# Nanobody swaps against a DUF1476 domain-containing protein

The surface covered by this nanobody is helical, with two phenylalanines and an isoleucine set among acidic, basic and polar side chains. It belongs to a DUF1476 domain-containing protein from Candidatus Pelagibacterales. All structures here are computed, and each verdict on binding is a prediction drawn from the modeled interface, not a measurement.

Target sequence: MSEFDKRQKGFEKKHVMDEEKKFKIESRRNKYIGEWVSDILDYNEDQKKNYIQEVIKADFKEAGEQDVFRKLKEDLKSKNIPDDEIRKKMDDLNEKAKTDFN

Starting nanobody (VHH): QLQLVESGGGLVQAGGSMRLSCAASGSVNLLDAGWHRQAPGKQRELVAAILYDLTAYDDSVKGRFTISRDNTKNTVYLQMNSLKVEDTAVYYCARRSASKGGFDYWGQGTQVTVSS

This is the structural model for those sequences.
Amino acid sequence: MSEFDKRQKGFEKKHVMDEEKKFKIESRRNKYIGEWVSDILDYNEDQKKNYIQEVIKADFKEAGEQDVFRKLKEDLKSKNIPDDEIRKKMDDLNEKAKTDFN
Amino acid sequence: QLQLVESGGGLVQAGGSMRLSCAASGSVNLLDAGWHRQAPGKQRELVAAILYDLTAYDDSVKGRFTISRDNTKNTVYLQMNSLKVEDTAVYYCARRSASKGGFDYWGQGTQVTVSS
Repeated sequence: MSEFDKRQKGFEKKHVMDEEKKFKIESRRNKYIGEWVSDILDYNEDQKKNYIQEVIKADFKEAGEQDVFRKLKEDLKSKNIPDDEIRKKMDDLNEKAKTDFN
Repeated sequence: QLQLVESGGGLVQAGGSMRLSCAASGSVNLLDAGWHRQAPGKQRELVAAILYDLTAYDDSVKGRFTISRDNTKNTVYLQMNSLKVEDTAVYYCARRSASKGGFDYWGQGTQVTVSS
């Protein structure tokens, strides 16, 4: 096996593990986001379960995180939370989710 | 050739049950996967999704449909109960890209027809 082949196989293995970790982190982040918004909106457990599903569906619609941000902005409109605070919280919860899978 | 293969569709009476299967080749994971359906003359719509360990459903099927994944068989299922004529459609399995894209693999679809 050539040195080129060895390096390419190493990169491919790391890439596959990185992909699976991305799925885990995204799922955990979406759960945390749904829980956070549900707490602000005083949702009961059934409403929270439903809201987490709505976050998941928004995340499915388009590549990236813009659909989730737009959903949160609309759902939190009556609470006067600035866009920058929503973005910061999404980032904080993403970092929390990353930490869960060290 | 196909990376995702659906099976289990067919004709069923209203009120009946049916389970769809979506088997993926060993090189394609189904960690983020979902079922879509398309009725004649309508746009394809999401029915159910499984994102790693979370599930979500379209409101029209909540309480009637259940999505699940069996990692040992590399397969995602859609259990459909209390079927209605309006559930008639071609059902497609798709898996979501890890690079934040949309669904990058689609099956060819399986027809579900619910008769009254």

Residues are numbered sequentially along each chain, without an antibody scheme. Each candidate makes one swap in the binder and is compared with the parent sequence, the best design up to that point.

## Asp32→Glu

Asp32→Glu, in CDR1, has a neutral predicted effect. The aspartate rests against target Phe23 and close to the like charge of target Glu26. The longer glutamate also reaches target Phe60 but leaves the two acids side by side, while binder Leu51 trades some neighbors for others. The parent sequence keeps Asp32.

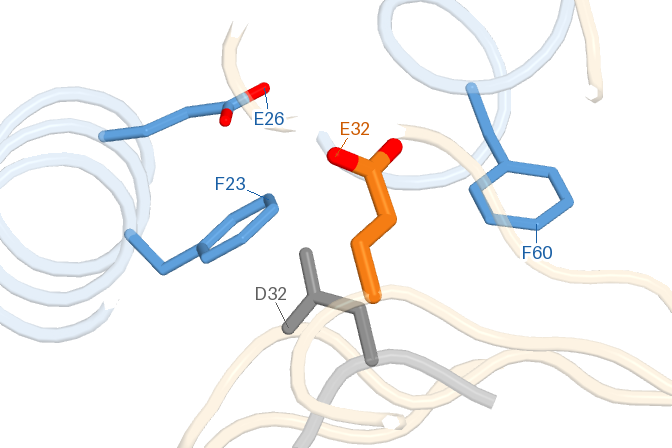
Asp32→Glu, with the old side chain in gray, the new one in orange, and target Phe23, Glu26 and Phe60 in blue. In every panel, a dashed line is a polar contact in that particular model; the discussion ignores those that don't recur across predictions.

## Asn29→Phe

The predicted effect of Asn29→Phe in CDR1 is neutral. Asparagine only grazes target Phe23, whereas the ring settles against target Val16, and binder Leu51 adds contact with target Glu26 and Ser27. The extra packing brings no clear advantage, and the swap is set aside.

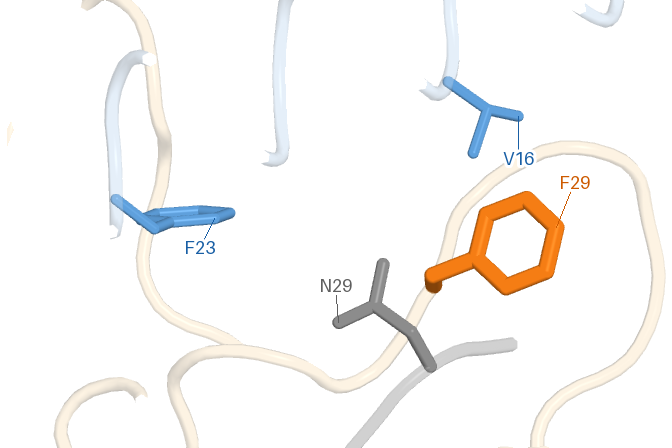
Asn29→Phe beside target Val16 and Phe23.

## Asp53→Thr

For Asp53→Thr in CDR2, the predicted effect is negative. Aspartate hydrogen-bonds to target Ser27, which threonine hardly reaches. Threonine can form hydrogen bonds too, but its hydroxyl sits closer to the backbone, so the loss may be a matter of reach. Asp53 stays.

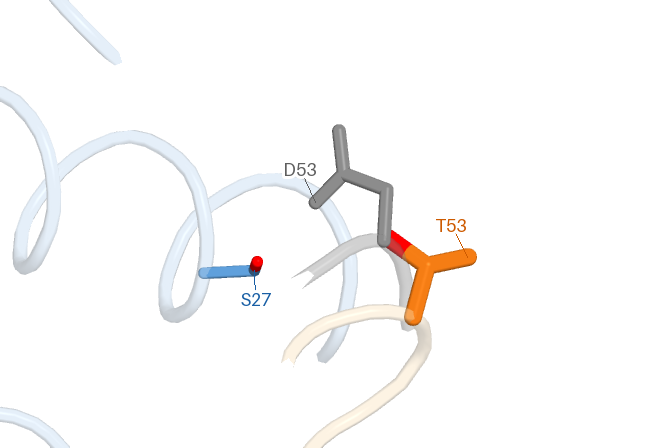
Asp53→Thr with target Ser27.

## Ala33→Val

The CDR1 swap Ala33→Val has a positive predicted effect. Neither side chain does more than brush target Phe60, so direct contact does not explain it. Elsewhere, binder Asn29 comes to rest on target Glu20 and Phe23, and binder Tyr52 on target Phe101, while binder Asp59 loses its salt bridge to target Lys57. The bulkier valine may adjust how the loops sit. This candidate becomes the parent sequence.

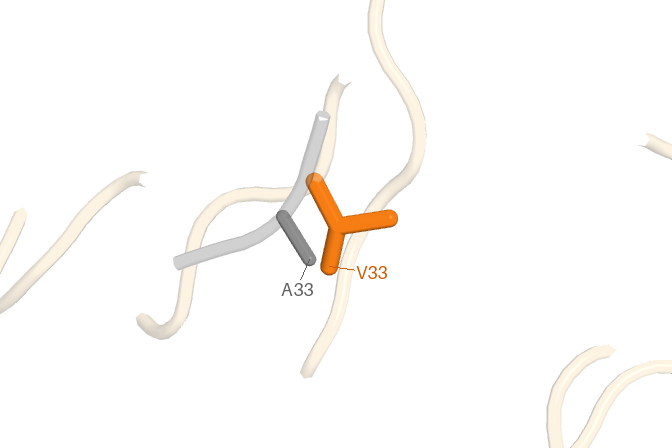
Ala33→Val, with no target residue near enough to be drawn.

## Arg95→Gln

With Arg95→Gln in CDR3, the predicted effect is negative. Arginine forms a salt bridge with target Glu19 and lies against target Phe23. Glutamine, shorter and uncharged, loses the bridge and only skims the ring, and binder Asn29 slips off that ring too. Both charge and length probably matter here, and Arg95 is retained.

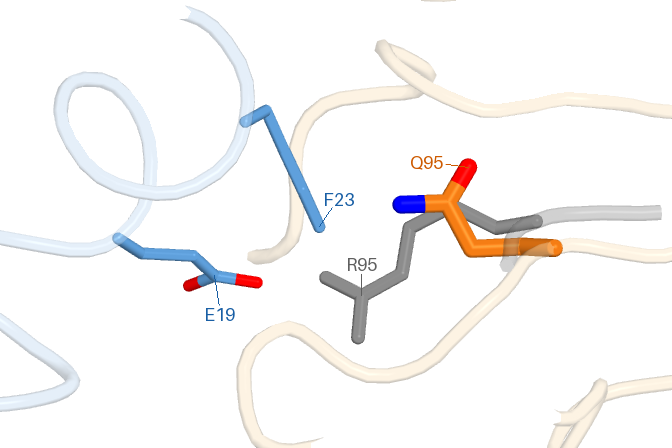
Arg95→Gln near target Glu19 and Phe23.

## Tyr57→Thr

Tyr57→Thr in CDR2 is neutral in its predicted effect. This position hydrogen-bonds to target Gln53 and Lys57 through its backbone, and threonine preserves both bonds, which likely explains the tolerance. Binder Asp59 regains its salt bridge to target Lys57 as some packing lapses elsewhere. The parent sequence is unchanged.

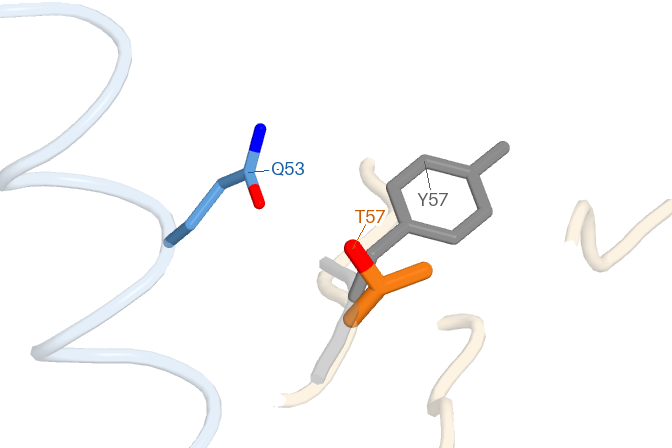
Tyr57→Thr alongside target Gln53.

## Ala56→Asn

The predicted effect of Ala56→Asn in CDR2 is strongly negative. Alanine's methyl group fits against target Gln53 and Ile56. Asparagine keeps those neighbors, adds target Lys57 and hydrogen-bonds to the backbone of target Gln53, but adjacent binder Tyr57 loses both of its backbone bonds to the target.

The larger side chain plausibly wedges this segment out of position. Even a new backbone bond between binder Gly102 and target Phe60 does not make up the difference, so Ala56 stays.

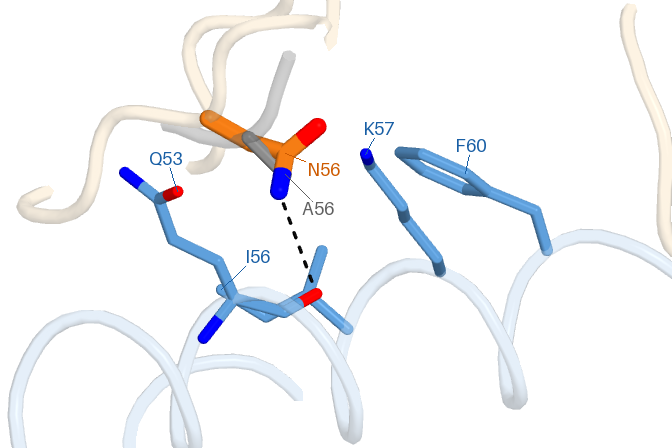
Ala56→Asn among target Gln53, Ile56, Lys57 and Phe60.

## Leu51→Tyr

Leu51→Tyr, also in CDR2, carries a negative predicted effect. Leucine lies against target Ser27, Ile56 and Phe60, with a backbone hydrogen bond to the serine. Tyrosine retains all this, touches target Glu26 and Asn30, and hydrogen-bonds to target Asn30 and Asp59. Binder Arg95, however, loses contact with target Phe23. The cost of fitting a large ring and burying its hydroxyl may outweigh the added contacts. Leucine is kept.

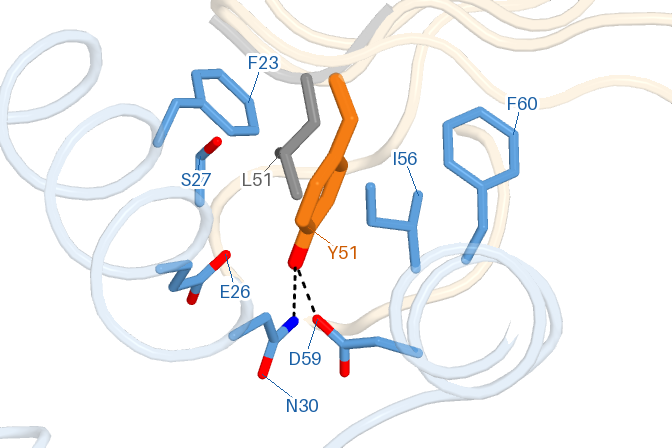
Leu51→Tyr surrounded by target Phe23, Glu26, Ser27, Asn30, Ile56, Asp59 and Phe60.

## Thr55→Phe

For the CDR2 swap Thr55→Phe, the predicted effect is neutral. Both residues make only glancing contact with target Gln53 and Ile56. Binder Tyr52 leaves target Ser27 and engages target Glu20 and Phe23, just as binder Asn29 lets go of that pair. The exchange appears roughly even, and the swap is not adopted.

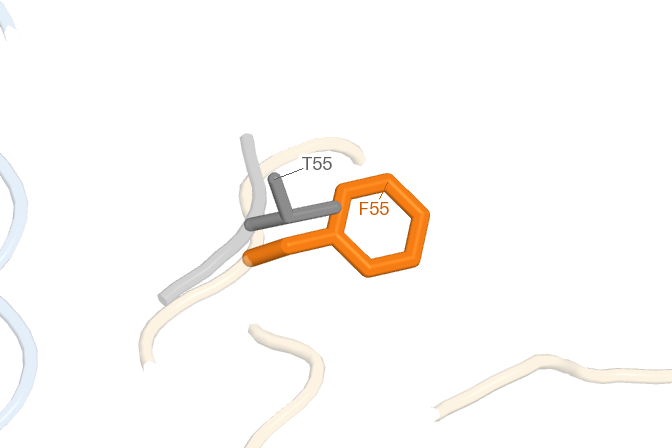
Thr55→Phe, with no target residue close enough to appear.

## Asn29→Tyr

Asn29→Tyr in CDR1 gives a negative predicted effect. In this parent sequence, asparagine rests on target Glu20 and Phe23. Tyrosine meets target Val16 instead, and binder Arg95 comes away from target Phe23. Phenylalanine reached the same valine without penalty, but in a parent where Asn29 had little contact to lose, so either that context or the hydroxyl could account for the difference. Asn29 remains.

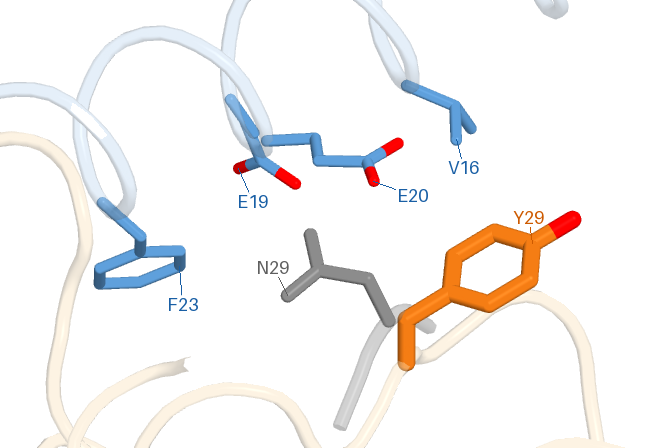
Asn29→Tyr with target Val16, Glu19, Glu20 and Phe23.

## Leu54→Gly

The predicted effect is positive for Leu54→Gly in CDR2. Leucine leans on target Lys31 and Ile56, while glycine scarcely meets the target. The surrounding loop rearranges: binder Asp53 replaces its side-chain hydrogen bond to target Ser27 with a backbone one and settles against target Ser27 and Arg28. Binder Leu51 gives up its own backbone bond to that serine.

Glycine allows backbone angles that other residues resist, so a more relaxed turn may repay the lost packing. Gly54 joins Val33 in the parent sequence.

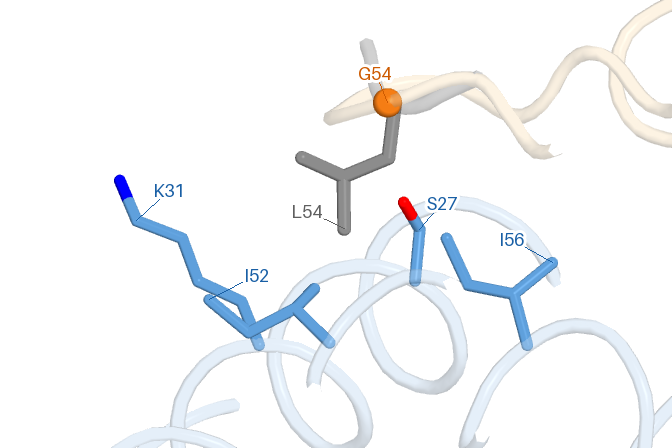
Leu54→Gly near target Ser27, Lys31, Ile52 and Ile56.

## Arg95→Ser

Arg95→Ser in CDR3 has a negative predicted effect. The salt bridge to target Glu19 disappears, and serine finds no stable partner. Binder Leu46 and Ala98 also lose contact with target Phe60 and Phe23, respectively, although binder Arg96 moves onto the latter. As with glutamine, the missing charge pair is the likely cause, and the swap is dropped.

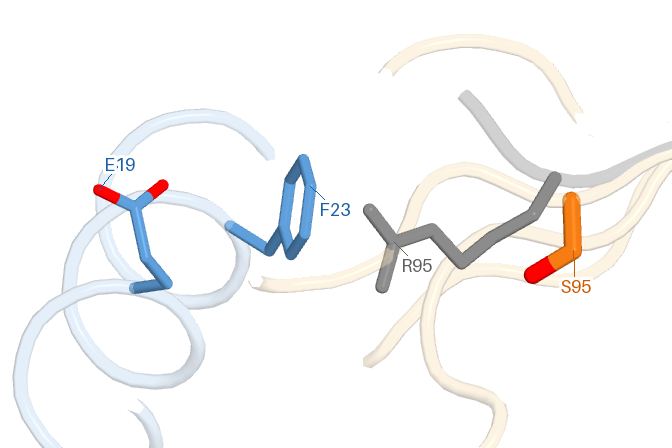
Arg95→Ser shown with target Glu19 and Phe23.

## Asp58→Lys

Reversing a CDR2 charge with Asp58→Lys leaves the predicted effect neutral. Either side chain only brushes target Lys57, and no other contacts change. The position seems too loosely engaged for its charge to count. The parent sequence retains Asp58.

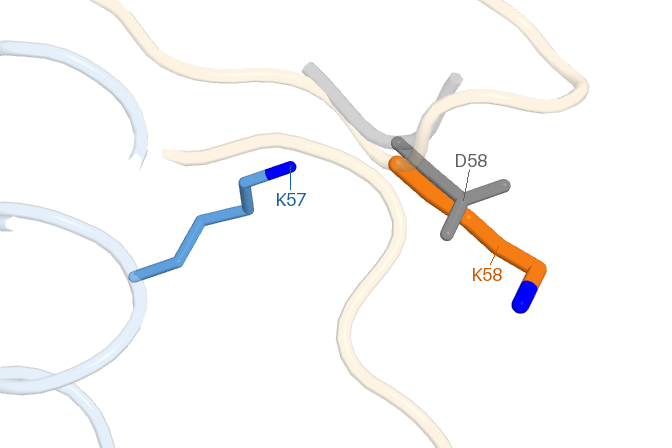
Asp58→Lys next to target Lys57.

## Asn29→Leu

A neutral predicted effect follows from Asn29→Leu in CDR1. Asparagine here touches target Phe23, whereas leucine touches target Glu20, and binder Asp104 ends up near the like charge of target Glu19. One modest contact apparently substitutes for another, and the swap is not carried forward.

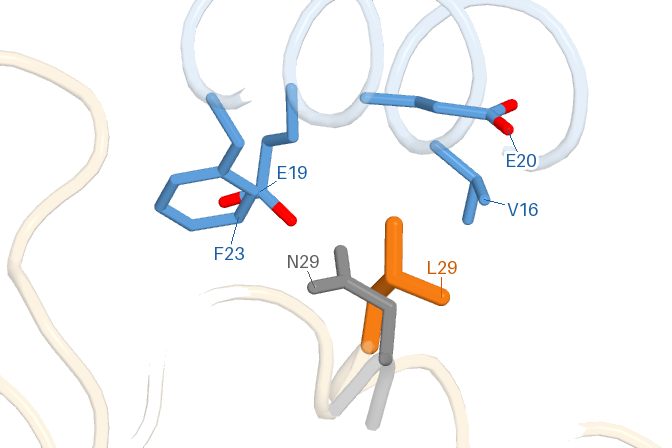
Asn29→Leu beside target Val16, Glu19, Glu20 and Phe23.

## Arg95→Asn

The candidate with Arg95→Asn in CDR3 shows a negative predicted effect. Asparagine makes no lasting target contact in place of the salt bridge to target Glu19. Binder Leu46 also parts from target Lys57, and binder Gly102 loses a backbone bond to target Glu62. Glutamine, serine and asparagine all fall short, suggesting that polarity cannot stand in for a long, positively charged side chain. Arg95 stays.

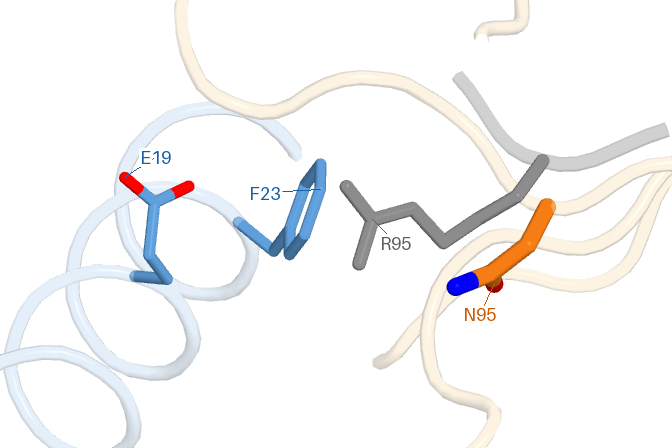
Arg95→Asn together with target Glu19 and Phe23.

## Asp53→Gly

For Asp53→Gly in CDR2, the predicted effect is strongly negative. In the parent sequence, aspartate lies against target Ser27 and Arg28, with a backbone hydrogen bond to the first and a salt bridge to the second. The glycine candidate cannot be placed reliably on the target, so its contacts are unknown. Losing the carboxylate while putting a second glycine beside binder Gly54 may leave the loop too mobile. The swap is discarded.

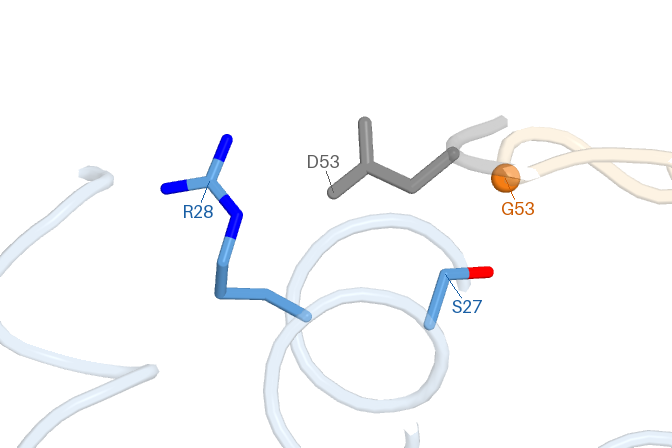
Asp53→Gly with target Ser27 and Arg28.

## Ala98→Tyr

Ala98→Tyr in CDR3 is negative in its predicted effect. Alanine sits against target Glu19 and Phe23, its backbone hydrogen-bonded to target Lys22. Tyrosine spreads over target Lys22, Phe23 and Glu26, without that bond. Binder Arg96 gains a salt bridge to target Glu26, but binder Gly102 and Leu46 lose their links to target Glu62 and Lys57, respectively. The ring probably displaces a closely fitted loop, and alanine is kept.

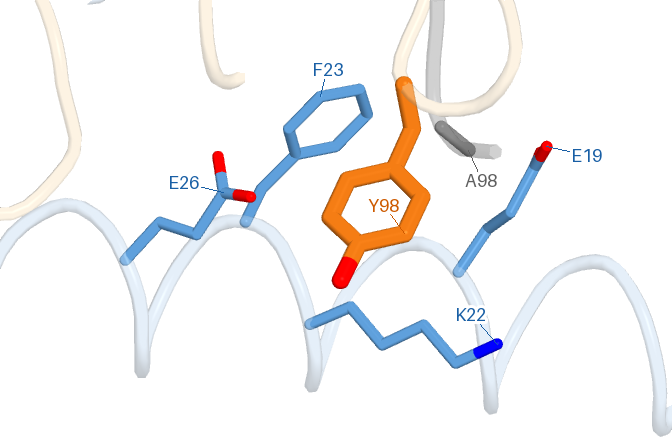
Ala98→Tyr among target Glu19, Lys22, Phe23 and Glu26.

## Asp32→Ser

With Asp32→Ser in CDR1, the predicted effect is positive. Aspartate touches target Phe23 and Phe60 while holding its negative charge near target Glu26. Serine stays on Phe23 and hydrogen-bonds to that glutamate. Binder Arg96 now forms a salt bridge with it too, and binder Asn29 hydrogen-bonds to target Glu19, though binder Tyr52 and Asp53 shed some packing.

Glutamate at this position kept the charge and brought no gain, so the benefit likely comes from replacing repulsion with a hydrogen bond. Ser32 is carried forward.

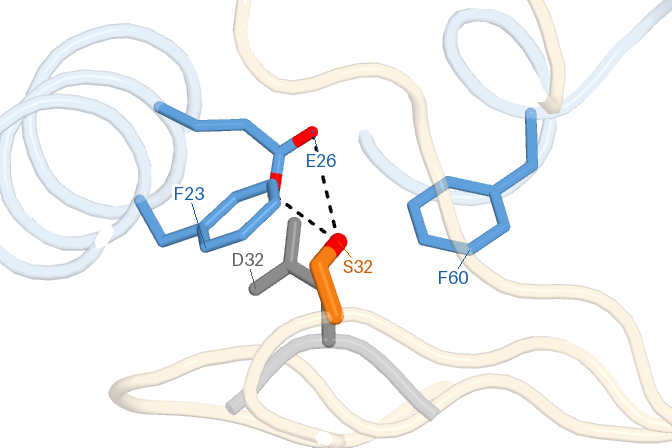
Asp32→Ser near target Phe23, Glu26 and Phe60.

## Asp32→Ser, Ala33→Val and Leu54→Gly together

The best design overall combines these three swaps. Relative to the start, their predicted effect is strongly positive, and the interface is modeled with confidence.

Final nanobody: QLQLVESGGGLVQAGGSMRLSCAASGSVNLLSVGWHRQAPGKQRELVAAILYDGTAYDDSVKGRFTISRDNTKNTVYLQMNSLKVEDTAVYYCARRSASKGGFDYWGQGTQVTVSS

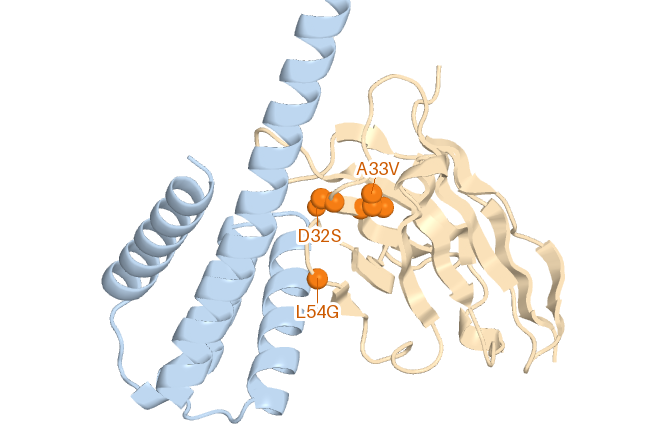
The whole final complex, with the target in pale blue, the binder in pale orange and the side chains that differ from the start as orange spheres.

## What this target wants from a binder

The predictions favor covering both phenylalanines of the site. In the final model, binder Leu46, Ala49, Leu51, Arg96 and Phe103 surround target Phe60, while binder Asn29, Leu31, Ser32, Arg95 and Ala98 cover target Phe23.

Around these rings, they favor partners for the target's acids: arginine at binder position 95 for target Glu19, and a small, uncharged hydrogen-bond donor at 32 for target Glu26. Further modeled salt bridges join binder Arg96 to target Glu26 and Asp59, binder Lys62 to target Glu54, and binder Asp59 to target Lys57, though no swap tests those binder residues.

In the binder's loops, the predictions prefer aspartate at 53, near target Ser27 and Arg28, along with glycine at 54 and valine at 33, which may both act through loop shape. Binder positions 55, 57 and 58 tolerate the one alternative tried at each, and 29 accepts phenylalanine or leucine without gain but fares worse with tyrosine.

The binder swaps to avoid, on these predictions, are shorter neutral residues at 95, threonine or glycine at 53, and added bulk at Leu51, Ala98 and especially Ala56. At those three apparently snug positions, the larger side chains tried all make new contacts, yet predicted binding is poorer.